Side-chain changes in a nanobody against a Brevibacillus DUF3471 protein

The target, a DUF3471 domain-containing protein from Brevibacillus choshinensis, or possibly one domain of it: MSVTGVYEHQCYGTITISYIDGQLSMRYNGLVFVLKPMADSRFLATLDESYTLQFPISFQTNHEGMIVSLSAPFEPGEGAKPLVFTRKEMNSLPKWSDGHDG

The starting binder, a 112-residue nanobody: EVQLVESGGGLVQAGGSLRLSCVASGIVSNMNFAAWYRQPPGNERDWVATILWDLKNYADSVKGRFTVSRDNAKNTLYLQMNSLEPEDTATYYCWDFQRKIWGQGTLVTVSS

Structure prediction before any mutation:
């Protein structure tokens, strides 16, 4: 199941997962992270331009095996839970209306 | 226009501590995505620490001694520097990842 798509959090904004030049990447607040798989099914996000920040992210599936969310550790602390960004419909975009005007 | 102004540098004995501040002026909403760099005399600018929200990372040479933090009510990024060594002597700069701007720097000199 592809992990690409748009993931939203009410307070922390929008994460976009896509391929950039063949490399799985995460765009967030004007920053670009390279994503590489880890041995435990998570992905290691590395800040693309300087690699001065790395953190794991994980994707969650429902019981049908579909990816429904992604977790990121932006609020660290003992006992803190990762922030969950909910996968949104992967609509590439409406540049124009559909229907009556043809 | 947004400007970043570092302060808190100075002369300190080895083993001492300093707290640097980077204050954003102008219309700035936050310091959520920022970093500290330093430039030793005659050398290139080296990465020191990064903050993204409350997630933090440090260069190996400062890990355990330096702490980055932020106070968005004051639009301020901090660098608490403990157990300073002569090798920490440098001009320290803050960097704003979203706006892609540097501060003007504050000089830290650590004497033996």
């Amino acid at each position: 199941m592809s992990v690409t798509g748009v993931y939203e959090h009410q307070c922390y904004g929008t994460i976009t997962i896509s391929y950039i030049d063949g490399q799985l990447s995460m765009r967030y607040n004007g920053l670009v992270f390279v994503l590489k798989p880890m041995a435990d099914s998570r992905f290691l996000a590395t800040l693309d331009e300087s690699y001065t920040l790395q953190f794991p992210i994980s994707f969650q599936t429902n019981h049908e095996g579909m990816i429904v969310s992604l977790s990121a550790p932006f609020e660290p602390g003992e006992g803190a839970k990762p922030l969950v960004f909910t996968r949104k419909e992967m609509n590439s975009l409406p540049k124009w209306s559909d229907g009556h005007d043809g | 226009e947004v400007q970043l102004v570092e302060s808190g540098g100075g002369l300190v004995q080895a083993g001492g501590s300093l707290r640097l501040s980077c204050v954003a002026s102008g219309i700035v909403s936050n310091m959520n995505f920022a970093a500290w760099y330093r430039q030793p005399p005659g050398n290139e600018r080296d990465w020191v620490a990064t903050i993204l929200w409350d997630l933090k990372n440090y260069a190996d040479s400062v890990k355990g001694r330096f702490t980055v933090s932020r106070d968005n009510a004051k639009n301020t990024l901090y660098l608490q520097m403990n157990s300073l060594e002569p090798e920490d002597t440098a001009t320290y700069y803050c960097w704003d990842f979203q706006r892609k701007i540097w501060g003007q720097g504050t000089l830290v000199t650590v004497s033996s």

The site on the target was largely aromatic and aliphatic. Strands supplied Tyr28, Leu31, Phe33, Leu47, Leu53, Gln54 and Phe55, and loops supplied Tyr12, Asn29, Thr52, Pro73, Phe74, Glu75 and Pro76. The nanobody met it mainly through CDR2, with further contacts from CDR1, CDR3 and its framework Trp47. Numbering ran sequentially along each chain and followed no antibody scheme.

All structures and all shifts in binding came from computation, and none was checked by experiment. Each variant was made from and compared with the baseline, the best design up to that point.

Variant 1 put glycine in place of Trp53 in CDR2, and predicted affinity fell sharply. The tryptophan had lain against target Tyr12, Tyr28 and Phe74 and hydrogen-bonded to Tyr28. Without it the nanobody could not be placed reliably, suggesting that this aromatic cluster needed a side chain to cover it.

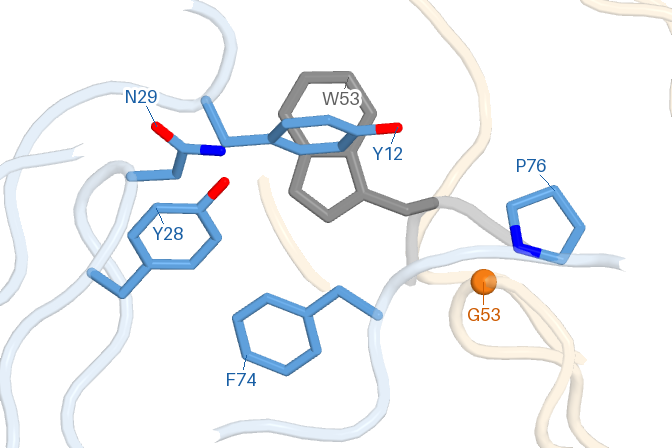
Glycine in place of binder Trp53 near target Tyr12, Tyr28 and Phe74, with old side chains gray, new ones orange and target residues blue in the close-ups. The close-ups each come from a single predicted structure, whose polar contacts are dashed; the text counts only contacts that most of the models share.

Variant 2, with valine in place of Phe33 in CDR1, ranked far lower. The ring had rested on target Asn29 and Leu31, and the variant had no dependable binding arrangement. Valine was probably too short to span that surface.

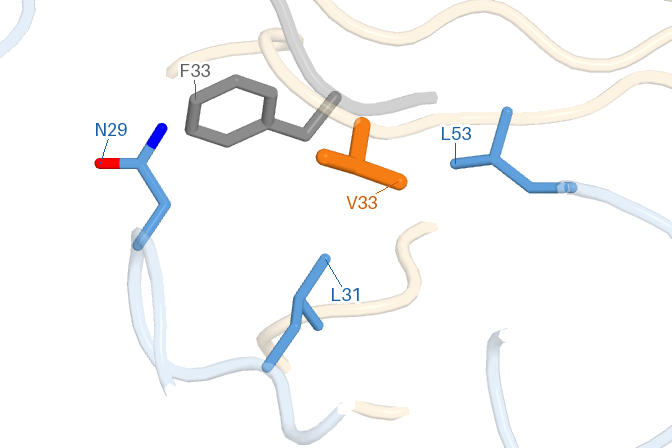
Valine in place of binder Phe33, with target Asn29, Leu31 and Leu53.

Variant 3 carried histidine in place of Phe97 and tyrosine in place of Lys100, both in CDR3, and gave a large predicted loss. The phenylalanine had touched target Leu31 and Leu47, while the lysine had no steady partner. The new complex was uncertain. A polar ring may have suited those leucines poorly, but neither change was tested alone.

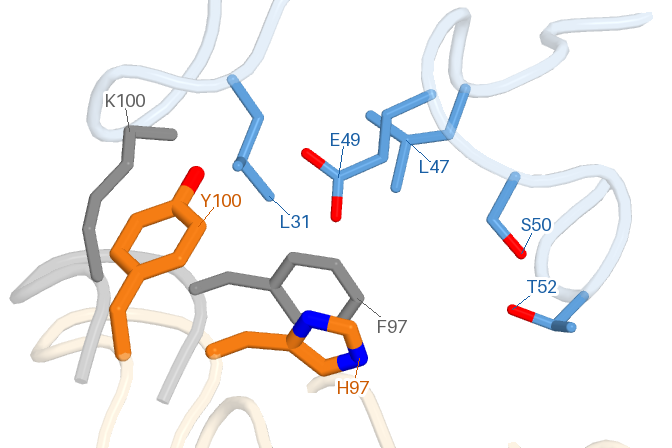
Histidine and tyrosine in place of binder Phe97 and Lys100, with target Leu31, Leu47 and Glu49.

Variant 4 had leucine in place of Phe97 in CDR3 and ranked higher. Leucine kept the position hydrophobic but only grazed target Leu31 and Leu47, where the ring had made fuller contact, so the contacts did not explain the gain. This became the baseline.

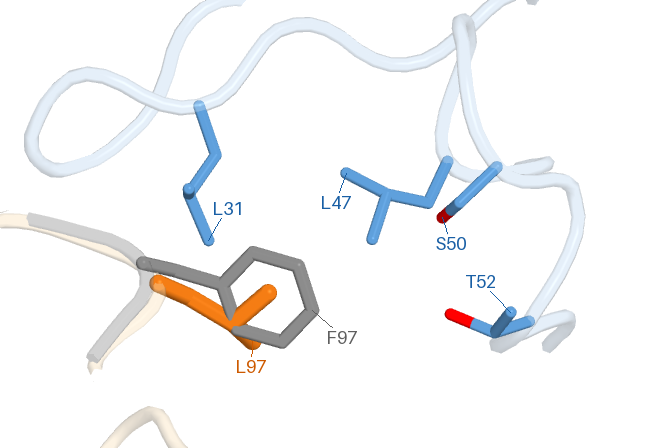
Leucine in place of binder Phe97, with target Leu31 and Leu47.

Variant 5 repeated glycine in place of binder Trp53 on the new baseline, and predicted affinity was much lower. Removing the ring that met target Tyr12 and Phe74 and hydrogen-bonded to Tyr28 again left no reliable model of the complex.

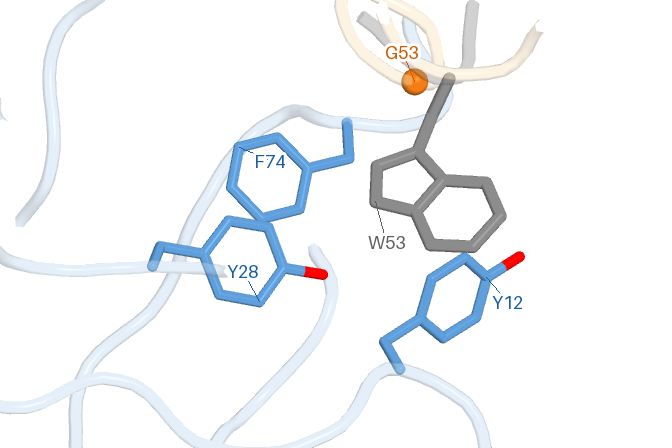
Glycine in place of binder Trp53, overlaid on the earlier design's pose, with target Tyr12, Tyr28 and Phe74.

Variant 6 combined asparagine in place of Thr50 with valine in place of Leu55 in CDR2, and the calculation strongly disfavored it. The threonine had hydrogen-bonded to target Thr52 and touched Leu53. The leucine had sat among target Phe55, Pro73, Phe74 and Pro76, its backbone bonded to that of Phe74. A shorter, beta-branched valine may have fitted poorly there, though the variant's placement was too uncertain to tell.

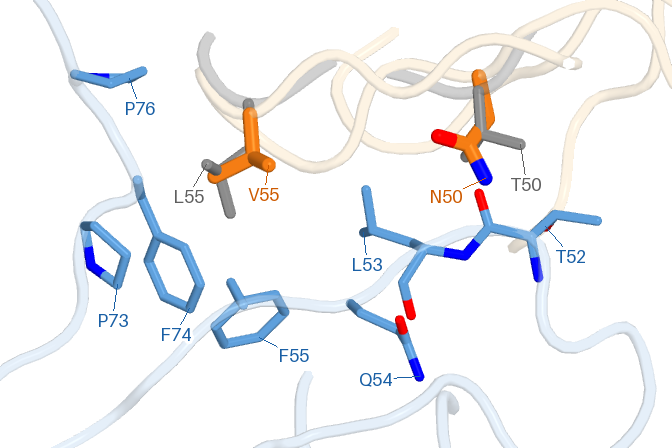
Asparagine and valine in place of binder Thr50 and Leu55, overlaid on the earlier design's pose, with target Thr52, Phe55 and Phe74.

Variant 7 brought phenylalanine in place of Leu52 and glycine in place of Asp54 in CDR2, and predicted affinity rose. The new ring kept the leucine's contacts with target Phe33, Leu53 and Phe74 and added Tyr28, Leu31 and Phe55. Glycine preserved the backbone hydrogen bond to target Phe74 while removing a negative charge near Glu75. Fuller packing, relief of repulsion or both could have helped. Elsewhere, binder Leu97 settled against target Leu31, binder Thr50 lost its bond to the target Thr52 side chain, and binder Leu55 left target Pro76. Both changes were carried forward.

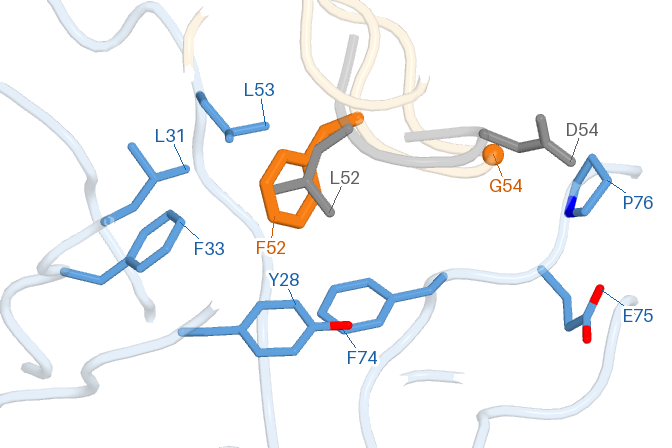
Phenylalanine and glycine in place of binder Leu52 and Asp54, with target Tyr28, Phe33, Phe74 and Glu75.

Variant 8, with leucine in place of Gly54 in CDR2 and alanine in place of Leu97 in CDR3, ranked far lower. The new leucine retained the backbone bond to target Phe74 and touched Glu75, while alanine lost target Leu47 and scarcely reached Leu31. Either the lost hydrophobic contact or the loss of glycine's backbone freedom could have been responsible.

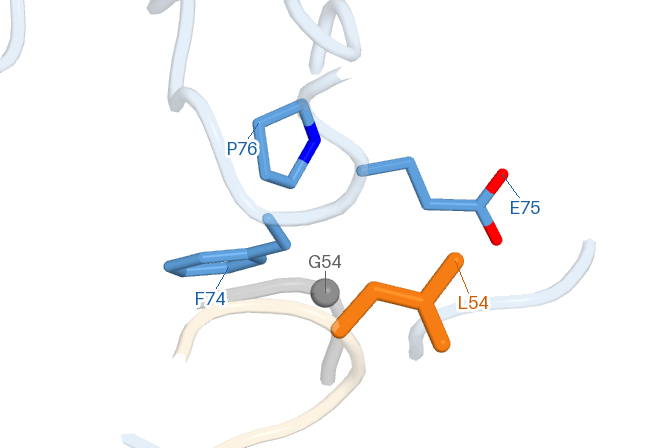
Leucine in place of binder Gly54, with target Phe74, Glu75 and Pro76.

Variant 9 used methionine in place of Phe52 and glycine in place of Trp53 in CDR2, for a large predicted loss. Methionine no longer reached target Tyr28 or Leu31, and glycine only brushed Phe74. Given variants 1 and 5, the glycine could have accounted for the result, leaving methionine's effect unresolved.

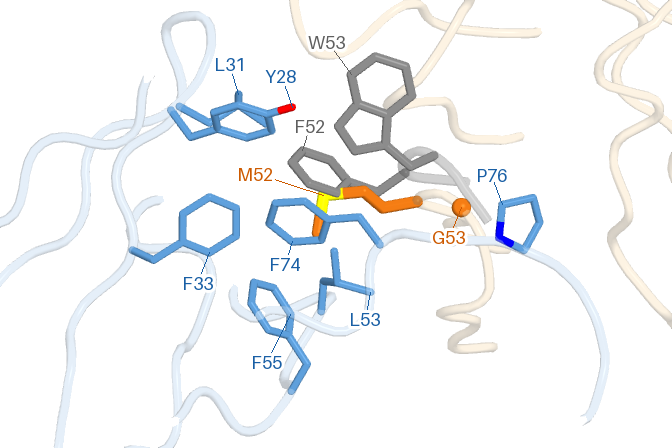
Methionine and glycine in place of binder Phe52 and Trp53, with target Tyr28, Leu31 and Phe74.

In variant 10, aspartate in place of binder Thr50 lowered predicted affinity. In this baseline the threonine hydrogen-bonded to the backbone of target Thr52 and lay against Leu53, whereas aspartate hardly engaged either. A charge probably fitted badly beside that leucine, and a new salt bridge from binder Lys100 to target Glu49 did not compensate.

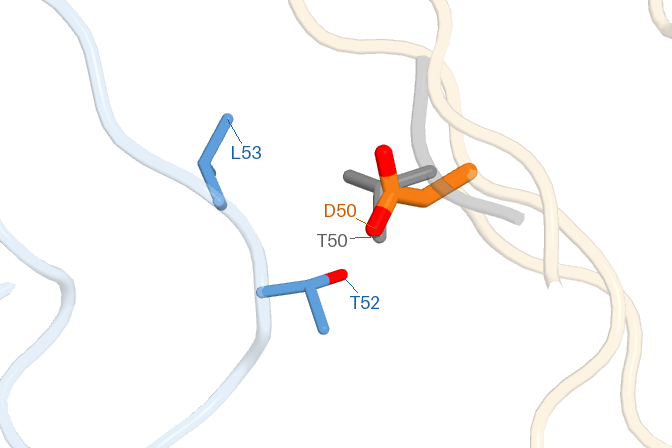
Aspartate in place of binder Thr50, with target Thr52 and Leu53.

Variant 11 paired asparagine in place of Thr50 with tyrosine in place of Leu55 in CDR2 and was disfavored by the calculation. Asparagine reproduced the threonine's contacts. Tyrosine kept target Phe55 and Pro73 and bonded to the backbone of Gln54, but lost Phe74. That lost packing was a plausible cause, although the changes were not separated.

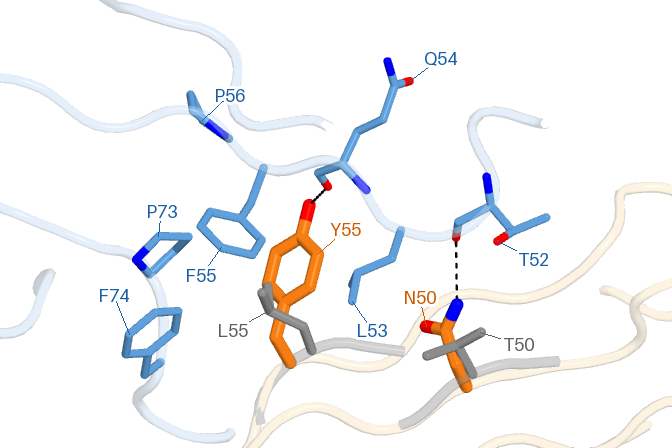
Asparagine and tyrosine in place of binder Thr50 and Leu55, with target Thr52, Gln54, Phe55 and Phe74.

With tyrosine in place of Phe52 and alanine in place of Leu55 in CDR2, variant 12 had much lower predicted affinity. Tyrosine lost target Tyr28, Leu31 and Phe33, and alanine traded target Phe55, Pro73 and Phe74 for Pro76. Together they appeared to thin the hydrophobic center of the interface.

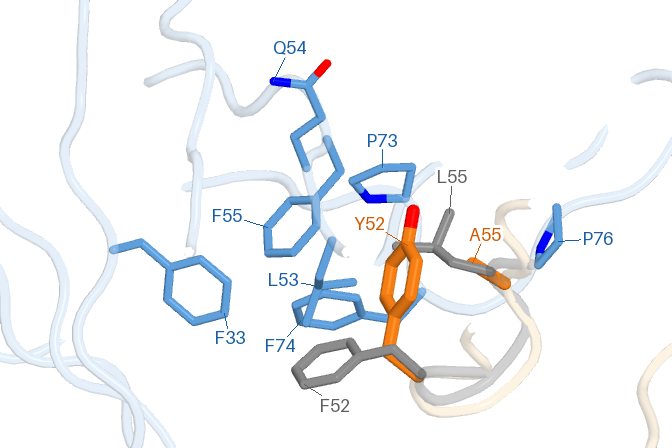
Tyrosine and alanine in place of binder Phe52 and Leu55, with target Phe33, Phe55, Phe74 and Pro76.

Variant 13 gave the binder valine in place of Phe52, lysine in place of Leu97 and serine in place of Gln98, and predicted affinity fell steeply. Of the ring's partners, valine kept only target Leu53. Lysine still lay along target Leu31 and Leu47, but brought a charge to a nonpolar patch. Serine lost the glutamine's hydrogen bond to the backbone of target Asn29. Any of these could have contributed.

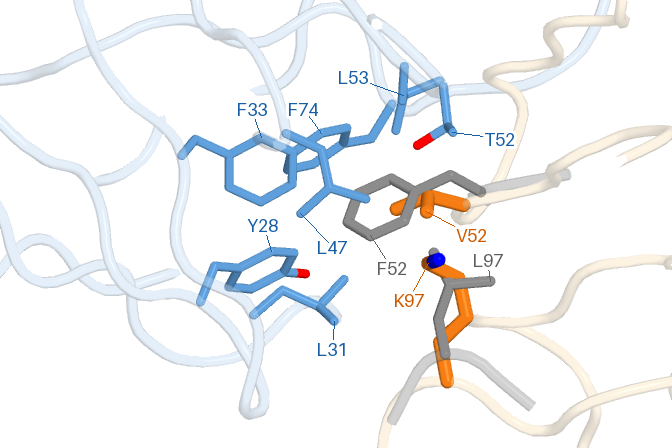
Valine and lysine in place of binder Phe52 and Leu97, with target Leu31, Leu47 and Leu53.

Variant 14, a binder with isoleucine in place of Trp53, valine in place of Leu97 and serine in place of Gln98, ranked lower. Isoleucine still covered target Tyr12, Tyr28 and Phe74 and added Glu75, though without the bond to Tyr28. Valine lost target Leu47, and serine made only faint contact with Asn29. Binder Phe52 also slipped off target Phe55, so the cost may have been spread over both loops.

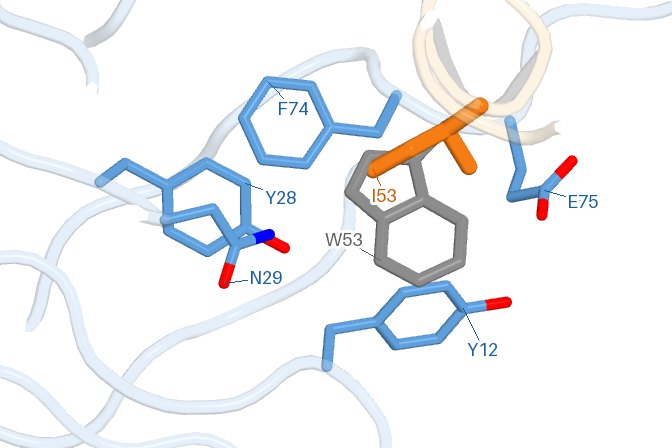
Isoleucine in place of binder Trp53, with target Tyr12, Tyr28, Phe74 and Glu75.

Variant 15 gave the binder leucine in place of Trp53, glutamine in place of Asn57 and histidine in place of Lys100, and the calculation favored it. Leucine maintained contact with target Tyr12, Tyr28 and Phe74, suggesting that tryptophan's hydrogen bond was dispensable. At CDR2 position 57, a bond to the backbone of target Tyr51 gave way to one with the backbone of Gln54, plus contact with target Leu53. Histidine had no steady partner, where lysine had skimmed target Gly30 and Leu31. Binder Phe33 also gained target Tyr28, and binder Leu55 regained target Pro76. All three changes entered the baseline.

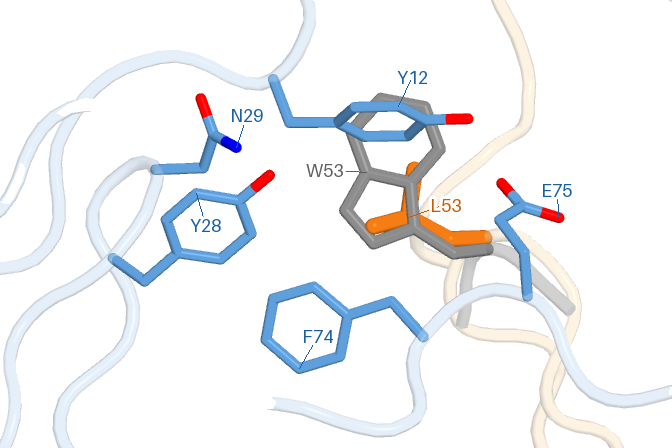
Leucine in place of binder Trp53, with target Tyr12, Tyr28 and Phe74.

Variant 16 restored asparagine in place of binder Gln57, and the result was a predicted loss. The shorter amide bonded to the backbone of target Thr52 instead of Gln54, and both it and binder Thr50 lost contact with target Leu53. This reversal isolated a contribution from glutamine, probably through its longer reach.

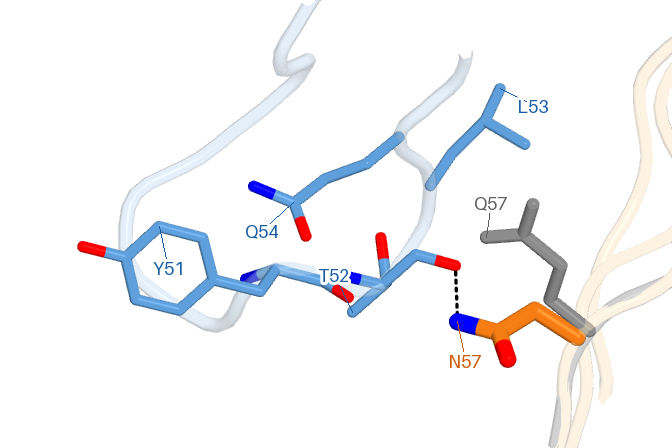
Asparagine in place of binder Gln57, with target Thr52, Leu53 and Gln54.

Variant 17 had tyrosine in place of Phe52 and phenylalanine in place of Leu55 in CDR2, and ranked far lower. Tyrosine kept all of the old ring's contacts and added a bond to the backbone of target Tyr28. The new phenylalanine shifted from target Phe74 and Pro76 toward target Leu53, Gln54 and Pro73. Leaving Phe74 or burying a hydroxyl may have been costly, but the contacts did not readily explain so large a drop.

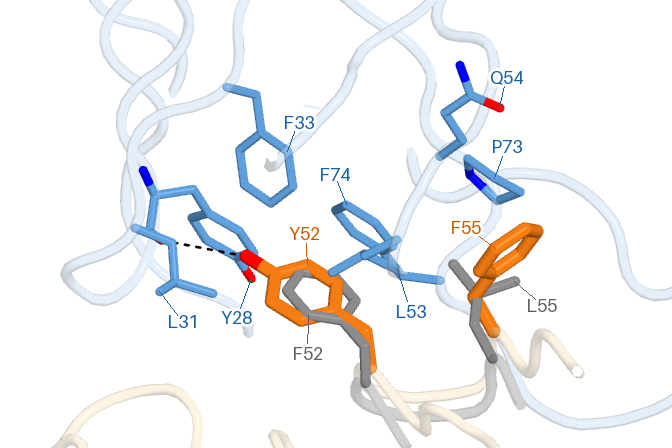
Tyrosine and phenylalanine in place of binder Phe52 and Leu55, with target Tyr28, Gln54, Pro73 and Phe74.

Variant 18 put leucine in place of Phe52, lysine in place of Leu53 and tryptophan in place of Gln57, all in CDR2, and was strongly disfavored by the calculation. No trustworthy complex emerged. Possible causes were a smaller central side chain, a charge facing target Tyr12, Tyr28 and Phe74, and removal of the amide that had bonded to target Gln54.

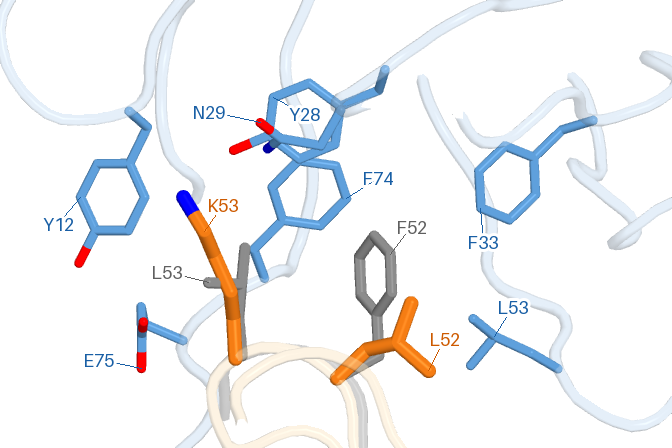
Leucine and lysine in place of binder Phe52 and Leu53, overlaid on the earlier design's pose, with target Tyr12, Tyr28, Phe33 and Phe74.

In variant 19 the binder had histidine in place of Gln57, tyrosine in place of Leu97 and threonine in place of Gln98, and predicted affinity was much lower. Histidine kept target Leu53 but bonded to the backbone of Thr52 instead of Gln54. Tyrosine added target Leu47 and a hydrogen bond to Thr52, while threonine let go of target Asn29. The new contacts apparently did not offset the loss of the glutamines' bonds, though no single change could be blamed.

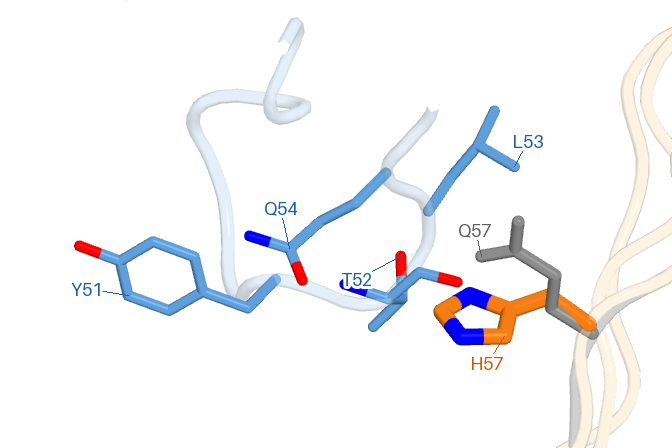
Histidine in place of binder Gln57, with target Thr52, Leu53 and Gln54.

Variant 15 was the best design overall, ranking far higher than the start with a confidently predicted interface. It carried phenylalanine in place of Leu52, leucine in place of Trp53, glycine in place of Asp54, glutamine in place of Asn57, leucine in place of Phe97 and histidine in place of Lys100.

Its sequence: EVQLVESGGGLVQAGGSLRLSCVASGIVSNMNFAAWYRQPPGNERDWVATIFLGLKQYADSVKGRFTVSRDNAKNTLYLQMNSLEPEDTATYYCWDLQRHIWGQGTLVTVSS

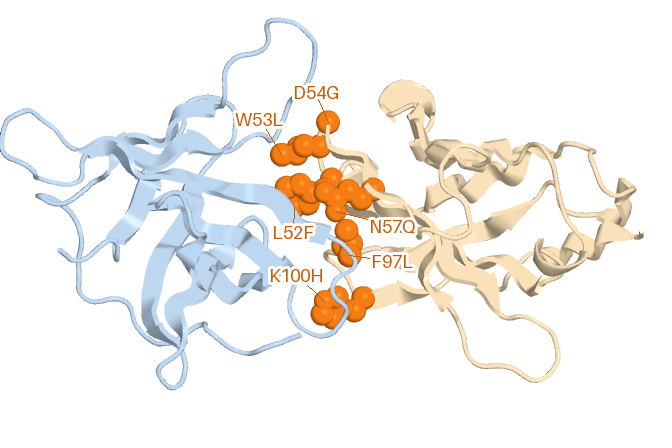
The whole final complex, with the target pale blue, the binder pale orange and side chains that differ from the start as orange spheres.

Against this target, the predictions favored a hydrophobic CDR2 core. Binder Phe52 spanned target Tyr28, Leu31, Phe33, Leu53, Phe55 and Phe74. Binder position 53 called for a sizeable nonpolar side chain, leucine or tryptophan, over target Tyr12, Tyr28 and Phe74. Beside it, the preferred designs had glycine at 54, bonded to the backbone of target Phe74, and leucine at 55, lying against that same residue.

Around this core they favored neutral polar side chains that reached the target's backbone: binder Thr50 to target Thr52, binder Gln57 to target Gln54, and binder Gln98 to target Asn29. In the other loops, phenylalanine was preferred to valine at binder position 33, and leucine to phenylalanine at 97.

Single changes also argued against glycine at binder position 53, aspartate at 50 and asparagine at 57. Combined changes argued, less certainly, against tyrosine or smaller residues at 52, an acid at 54 near target Glu75, replacing binder Leu55, and shortening the side chains at 97 and 98. Extra contacts or hydrogen bonds alone were no assurance of higher predicted affinity.